User: The target is a bacterial cyclophilin TM1367-like domain-containing protein.

Target sequence: MRVRLIWPRGEAVMVLGTDVNASLVAEALPAGAMAHCWGDEVYFSLPVIAELDADATDVVDPGTVCYWVEGASVAIPFGPTPVSVTDECRLVTRVNRIGMIEGDPRALASIAEGDQLELLPVSG

Starting nanobody: QLQLVESGGGLVQAGGSMRLSCAASGTIINKWMGWHRQAPGKQRELVAKISDTVTGYDDSVKGRFTISRDNTKNTVYLQMNSLKVEDTAVYYCAAIDPRFREWSYWGQGTQVTVSS

Predicted complex (target, then binder):
């Protein structure tokens, strides 16, 4: 499923997978949210009832769309965060991986703290 | 609310060793824990950090300091070897609150003084 992520200075496409966690997020769309920035990570609230996967991880490839269960949020790192040891995309806790940003994840660097985000499914 | 209590500080000669302990009032599992220090007239700086899976160090202490944890005792340790006068500081145990993505829980600090 392809989803437009739109903010004041740009947009990107999230490509969500087909597993149960990706489906729960997809069912909550369309949605609006407020962006939070944490190093090279953008996250925003999108409450769904999810459980942490057995293969949940705290380090991912840049542009991985993640679901942070404890924070009821989508999180998308695109570079180092304050808890990174080197240059890896490291989240504050283990997360479910639910998709990927299509194209260059560095596009997310233009999202600022407090930006209004719109999440719009793309008909295909 | 997580409470942190440091112990183990004191006076030590340059070249010596010291071990700091940080007892937490609750579980440290799935939490980032760390040691910060503040020398006189300087800003507080992160010295070492530890998660369930990985550790990280400031370049000034790599190879000399080792952070470790005991999840059953909810305790974090800092083993400091080959101490230098410039390591003199108040050392603080801290934990990240995942909701705020910041070092939000702080101990009272323990003084480490390295004499020449």
């Amino acid at each position: 499923m392809r989803v437009r992520l739109i903010w004041p200075r740009g947009e990107a496409v999230m490509v969500l997978g087909t597993d149960v966690n990706a489906s729960l997020v997809a069912e909550a769309l369309p949605a609006g949210a407020m962006a939070h920035c944490w190093g090279d990570e953008v996250y925003f609230s999108l409450p769904v009832i999810a459980e942490l996967d057995a293969d949940a991880t705290d380090v991912v490839d840049p542009g991985t769309v993640c679901y942070w269960v404890e924070g009821a949020s989508v999180a998308i790192p695109f570079g180092p965060t304050p808890v990174s040891v080197t240059d890896e995309c490291r989240l504050v806790t283990r997360v479910n991986r639910i998709g990927m940003i299509e194209g260059d994840p560095r596009a997310l660097a233009s999202i600022a703290e407090g930006d209004q985000l719109e999440l719009l499914p793309v008909s295909g | 609310q997580l409470q942190l209590v440091e112990s183990g500080g004191g006076l030590v000669q340059a070249g010596g060793s010291m071990r700091l302990s940080c007892a937490a009032s609750g579980t440290i599992i799935n939490k980032w824990m760390g040691w910060h220090r503040q020398a006189p007239g300087k800003q507080r700086e992160l010295v070492a950090k530890i998660s369930d899976t990985v550790t990280g160090y400031d370049d000034s202490v790599k190879g000399r300091f080792t952070i470790s944890r005991d999840n059953t005792k909810n305790t974090v340790y800092l083993q400091m070897n080959s101490l230098k006068v410039e390591d003199t500081a108040v050392y603080y145990c801290a934990a990240i609150d995942p909701r705020f993505r910041e070092w939000s829980y702080w101990g009272q600090g323990t003084q480490v003084t390295v004499s020449s």

Expert: All structures and binding effects here are computed rather than measured.

User: Numbering each chain sequentially, what do the nanobody replacements K49F and V54W do in the first round?

Expert: In CDR2, K49 hydrogen-bonds to the backbone of target P82 and S84, while V54 rests against target V85 and R90. The pair is predicted to be harmful. The variant cannot be placed reliably, but phenylalanine's side chain cannot donate those hydrogen bonds, which may contribute.

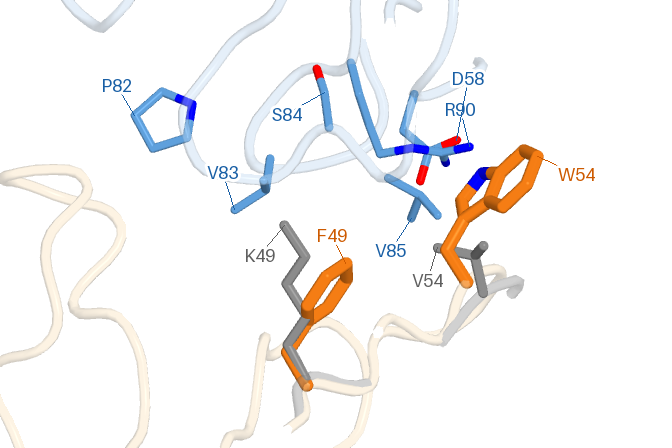
K49F and V54W are overlaid on the earlier pose near target P82, S84, V85 and R90, with old side chains gray, new ones orange and target residues blue. Each close-up shows one of several predicted models, with close polar atoms joined by dashes; a bond that most other predictions lack is treated as absent in the text.

User: What about P98I and R101K in CDR3?

Expert: P98 touches target V92. R101 lies against target W38, Y43, W68 and V92, with a salt bridge to E41 and a backbone hydrogen bond to W38. Predicted affinity is higher, making this the current lead. I98 reaches target E70 and T93 as well as V92, while K101 keeps the packing and salt bridge without the hydrogen bond. Broader contact at 98 may explain the gain, though neither replacement is tested alone.

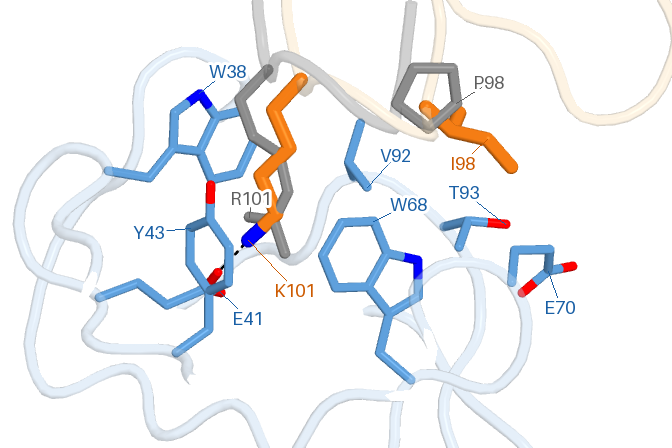
P98I and R101K are shown with target W38, E41, E70 and V92.

User: And T55Y with G56W?

Expert: Both CDR2 residues only graze target V85. The variant underperforms the current lead heavily in silico. Its placement is uncertain, but two large rings may crowd this edge of the interface.

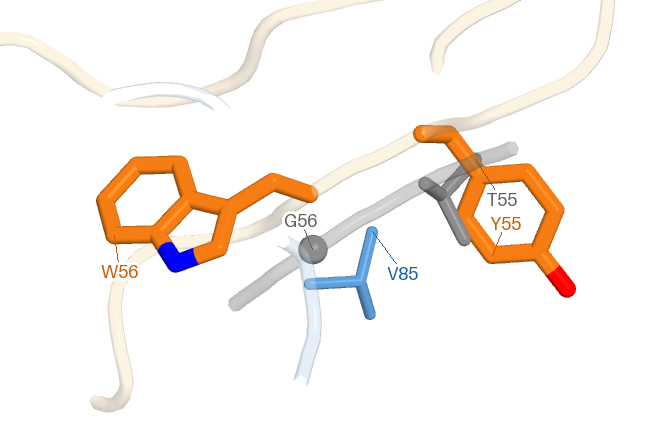
T55Y and G56W appear beside target V85.

User: How do N30Y and V54D fare?

Expert: N30, in CDR1, has no consistent partner, while V54 meets target V85 and R90. Predicted affinity is much lower. No dependable structure emerges, though aspartate may suit the nonpolar V85 poorly despite the nearby arginine.

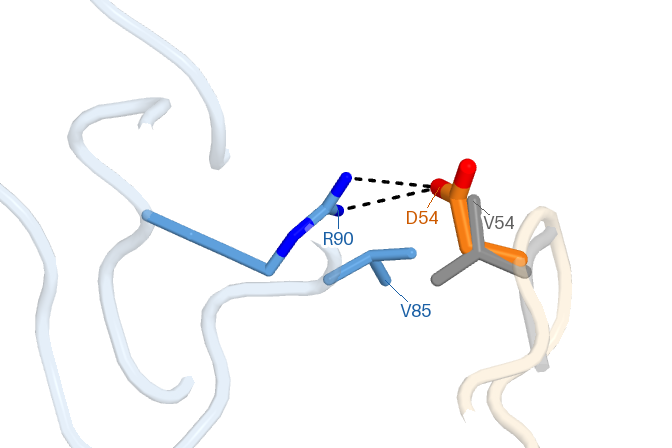
V54D is drawn with target V85 and R90.

User: What happens with T53V and I98E?

Expert: T53 brushes target R90, and I98 contacts target E70, V92 and T93. The pair is computed to be strongly unfavorable. The new contacts are unresolved, but glutamate could be repelled by E70.

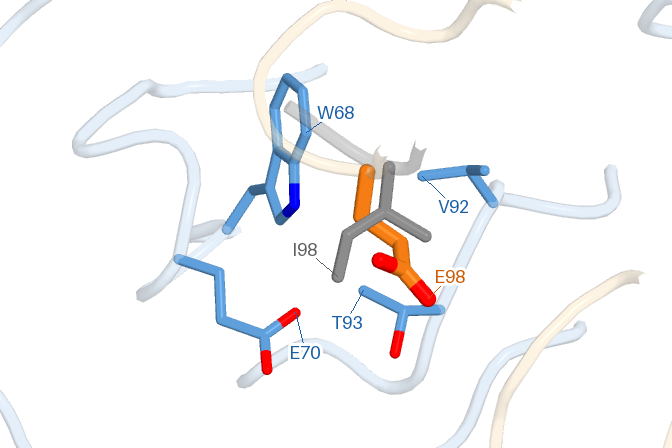
I98E is shown near target E70, V92 and T93.

User: And G56R with I96V?

Expert: G56 skims target V85, and I96, in CDR3, skims target V83 and V92. This is predicted to be very harmful. The complex is poorly defined, and such light contacts do not explain the drop, although arginine may need more room than glycine leaves.

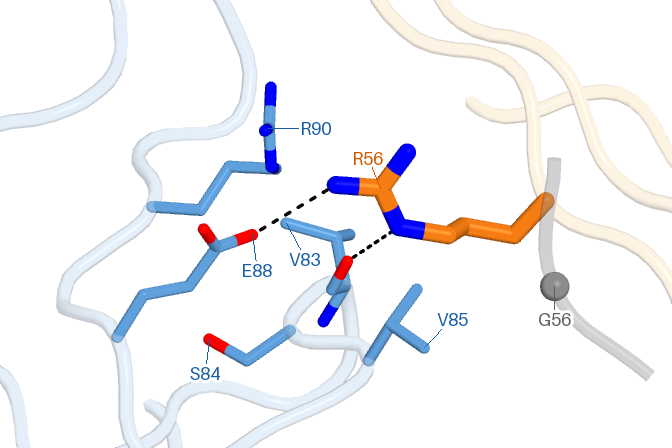
G56R appears with target V85, E88 and R90.

User: What do W32P and K101R do?

Expert: W32, in CDR1, leans on target V83, R90 and V92. K101 sits among the target's aromatic residues, paired with E41. Predicted affinity is far lower, with no trustworthy placement. Since arginine fits at 101 in the starting design, suspicion falls more on proline, which removes a broad ring and constrains the backbone.

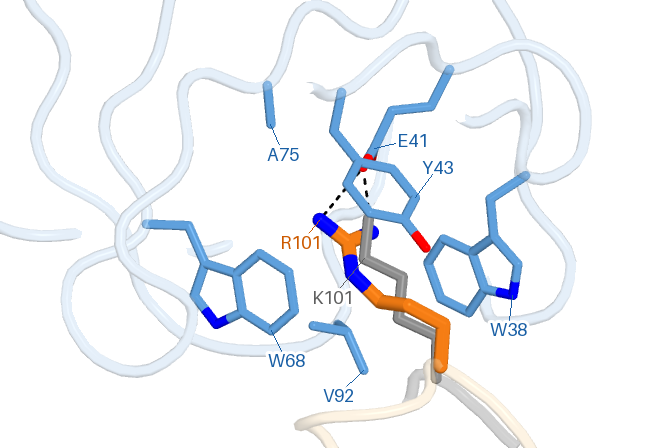
K101R is drawn among target W38, E41, Y43 and W68.

User: How about W32I and K49V?

Expert: W32 covers target V83, R90 and V92, and K49 bonds to the target backbone at P82 and S84. The variant underperforms badly in silico. Its geometry is unclear, but the shorter side chains probably cannot reproduce those interactions.

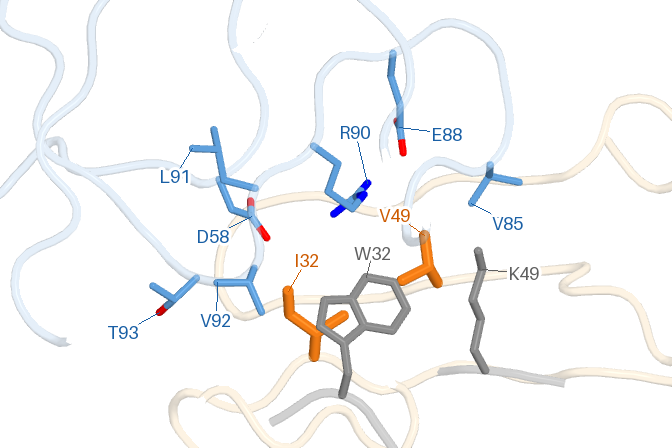
W32I and K49V are shown with target V85, R90 and V92.

User: And N30Q with W32M?

Expert: N30 makes no lasting contact, whereas W32 meets target V83, R90 and V92. The combination is computed to be highly unfavorable. No clear binding mode emerges; flexible methionine may be a poor substitute for a flat ring.

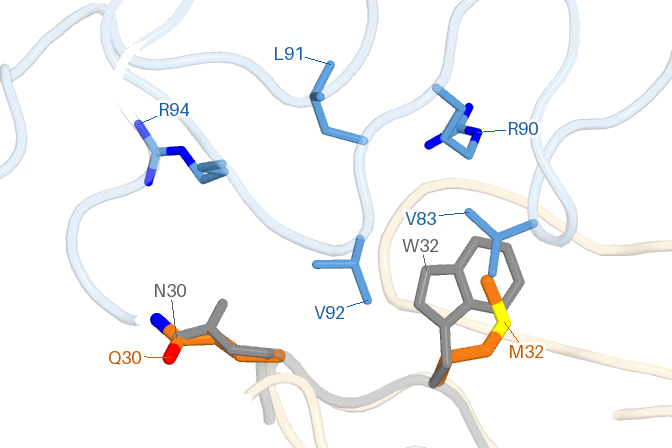
N30Q and W32M appear near target V83, R90 and V92.

User: What if K49V is paired with K101R?

Expert: K49 bonds to the backbone of target P82 and S84, and K101 pairs with target E41. Predicted affinity is again much lower, and the pose is uncertain. Losing the backbone bonds is a plausible cause, though arginine may add a cost.

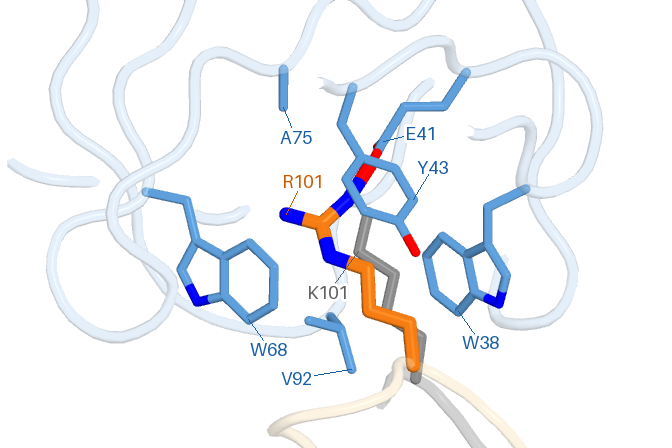
K101R is shown with target W38, E41, Y43 and W68.

User: What comes of T55S and R99L?

Expert: T55 lightly touches target V85, and R99, in CDR3, grazes target W68. The variant strongly outperforms the current lead in silico and takes its place. S55 still only brushes V85, while L99 settles against target E70. Leucine may pack well along that glutamate's carbon chain, though serine could also contribute.

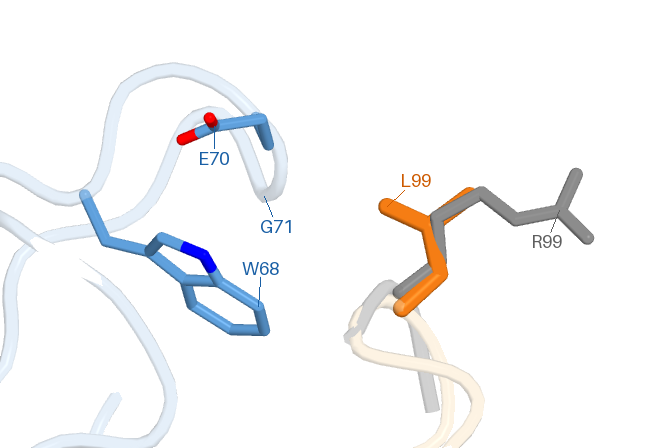
R99L is drawn with target W68, E70 and G71.

User: How does a round with V54L and G56I go?

Expert: V54 rests on target V85 and R90, with G56 at the edge of V85. The pair is predicted to be very harmful. The arrangement is unresolved, but added bulk may not fit here even when it is nonpolar.

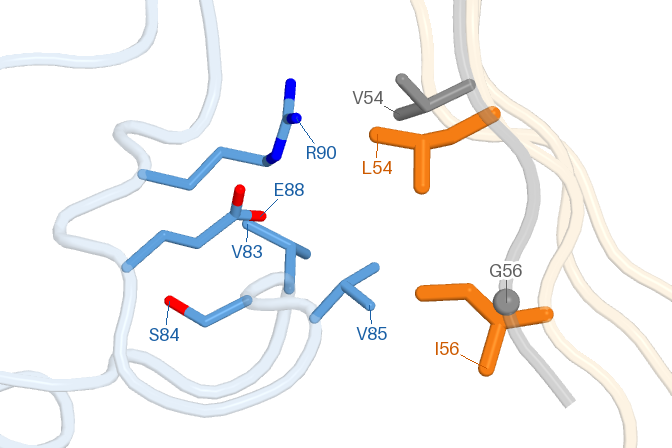
V54L and G56I appear beside target V85 and R90.

User: And G56L with K101L?

Expert: G56 skims target V85. In the current lead, K101 has a backbone hydrogen bond to target W38 alongside its aromatic packing and salt bridge. Predicted affinity is far lower. There is no reliable pose, but leucine cannot pair with target E41, which is one likely cost.

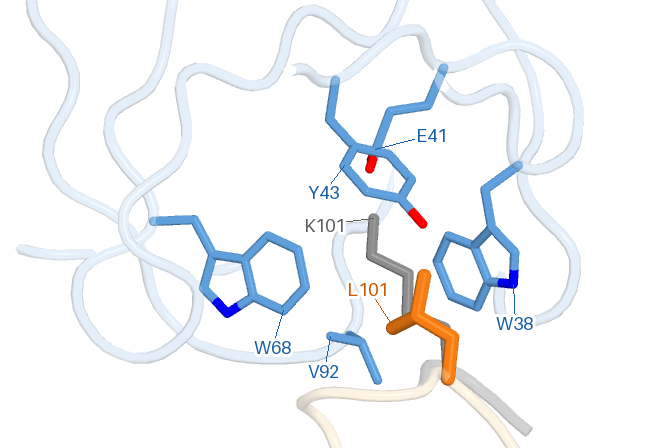
K101L is shown among target W38, E41, Y43 and W68.

User: What about K49W and L99N?

Expert: K49 bonds to the backbone of target P82 and S84 and also touches V83, while L99 meets target E70. This is computed to be strongly unfavorable. The new contacts are unknown, but both the bonds at 49 and the packing at 99 could suffer.

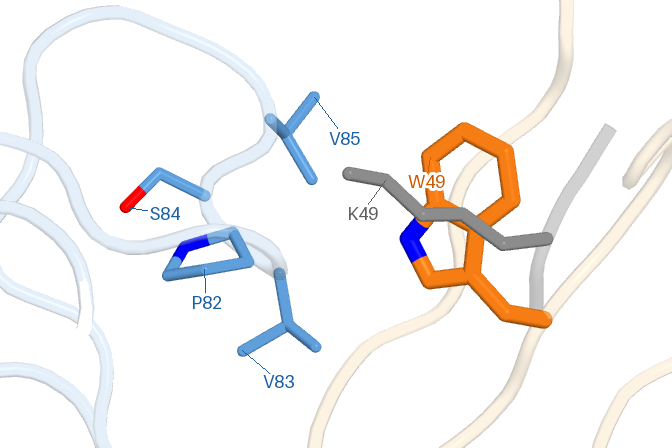
K49W is drawn beside target P82, V83 and S84.

User: How do G56P and K101L compare?

Expert: G56 borders target V85, and K101 engages target E41 and the surrounding rings. The variant underperforms severely in silico and has no convincing placement. Proline may distort CDR2, compounding the loss of charge at 101.

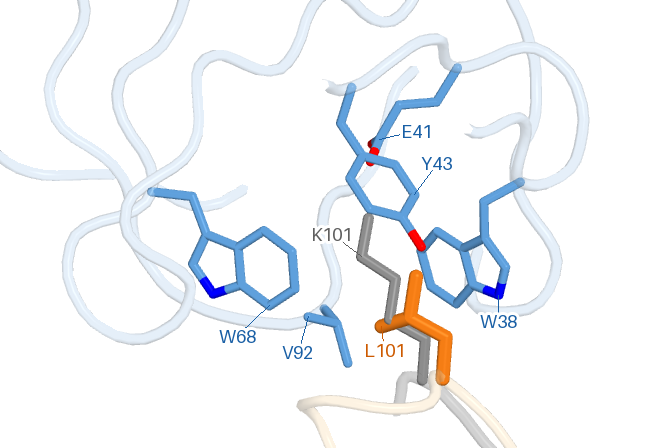
K101L appears with target W38, E41, Y43 and W68.

User: And S55R with I98V?

Expert: S55 brushes target V85, while I98 now lies against target E70 and V92. Predicted affinity is lower. R55 remains marginal, and V98 touches target V92 and T93 but not E70. Valine's shorter reach may be responsible, although arginine's effect cannot be separated.

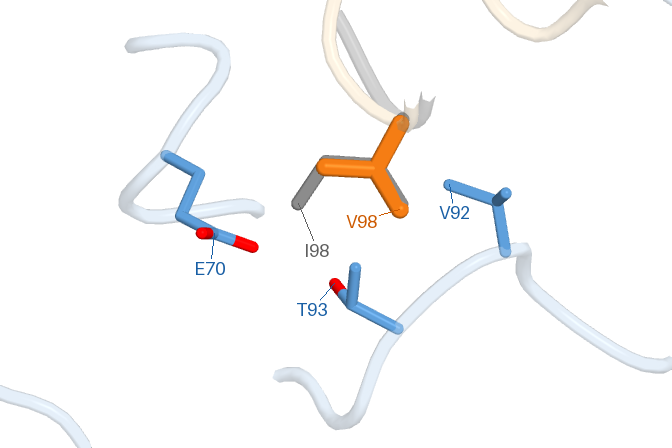
I98V is shown with target E70, V92 and T93.

User: What do K49W and G56L do together?

Expert: K49 engages target P82, V83 and S84, and G56 just reaches target V85. The pair is predicted to be very harmful. W49 contacts V83 and bonds to its backbone instead of that of P82 and S84. L56 lies on target V85 and R90, while binder V54 loses both and I98 loses target E70. This suggests that the larger side chains displace existing contacts.

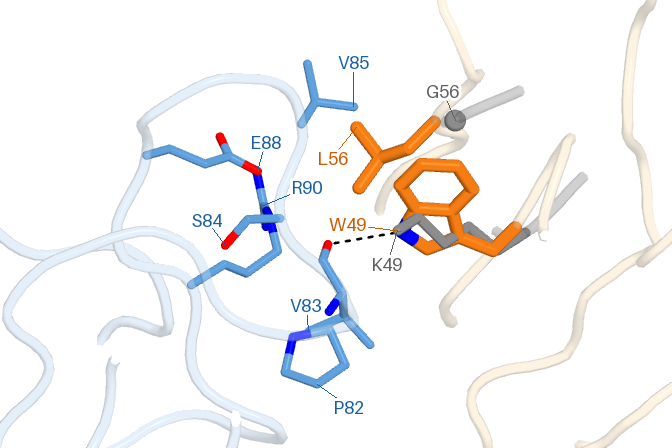
K49W and G56L appear near target P82, V83, S84, V85 and R90.

User: How about T53Q and V54L?

Expert: T53 grazes target R90, and V54 sits against target V85 and R90. Predicted affinity is much lower. The structure is uncertain, but leucine may fit this spot less well than compact valine.

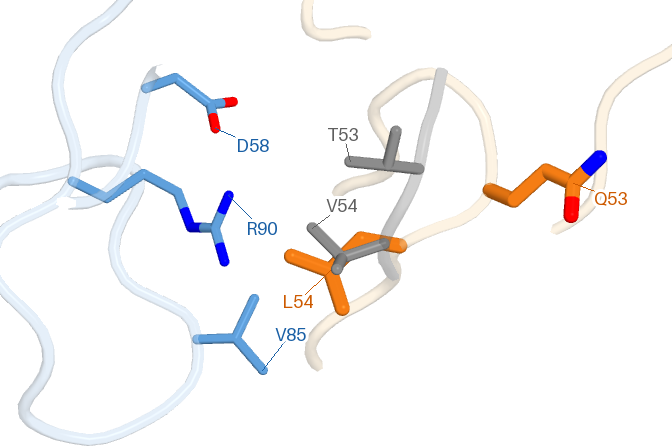
T53Q and V54L are drawn with target D58, V85 and R90.

User: And V54D with K101F?

Expert: V54 contacts target V85 and R90, and K101 reaches target E41 among the aromatic residues. The pair is computed to be highly unfavorable. No dependable pose results, but a ring cannot replace the salt bridge, and aspartate may spoil the packing at 54.

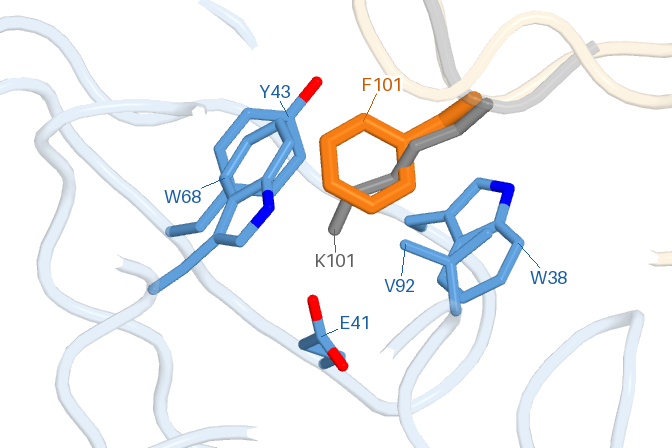
K101F is shown among target W38, E41, Y43 and W68.

User: Which design ranks best overall?

Expert: The one carrying T55S, P98I, R99L and R101K. It far outperforms the start in silico, and its interface is predicted with moderate confidence.

Final sequence: QLQLVESGGGLVQAGGSMRLSCAASGTIINKWMGWHRQAPGKQRELVAKISDTVSGYDDSVKGRFTISRDNTKNTVYLQMNSLKVEDTAVYYCAAIDILFKEWSYWGQGTQVTVSS

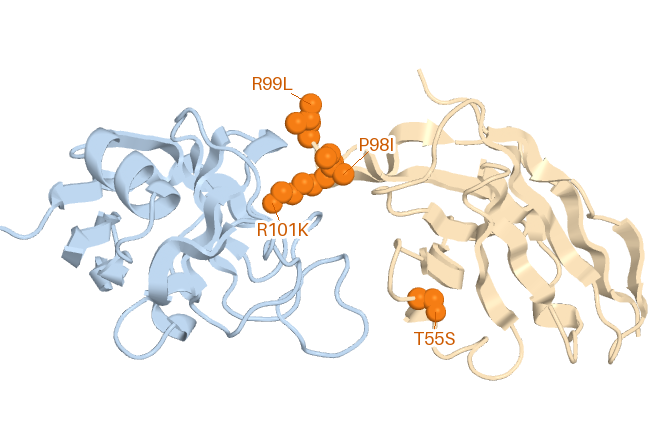
The whole complex shows the target in pale blue and the binder in pale orange, with side chains that differ from the start as orange spheres.

User: What does this target want from a binder?

Expert: In CDR3, the predictions favor a long, positive side chain at 101, lysine in the best design, lying against target W38, Y43, W68 and V92 and pairing with E41. They also favor aliphatic residues nearby: isoleucine at 98 against target E70 and V92, and leucine at 99 against E70.

Along the target's loops, they favor keeping the binder's broad W32 ring on V83 and R90, its K49 donating hydrogen bonds to the P82 and S84 backbone, and its compact V54 on V85 and R90, with small residues at 55 and 56.

Because replacements come in pairs, each individual preference is an inference. Still, the predictions argue against adding bulk in CDR2, replacing binder W32, K49 or G56, putting acids at 54 or 98, or removing the charge at 101.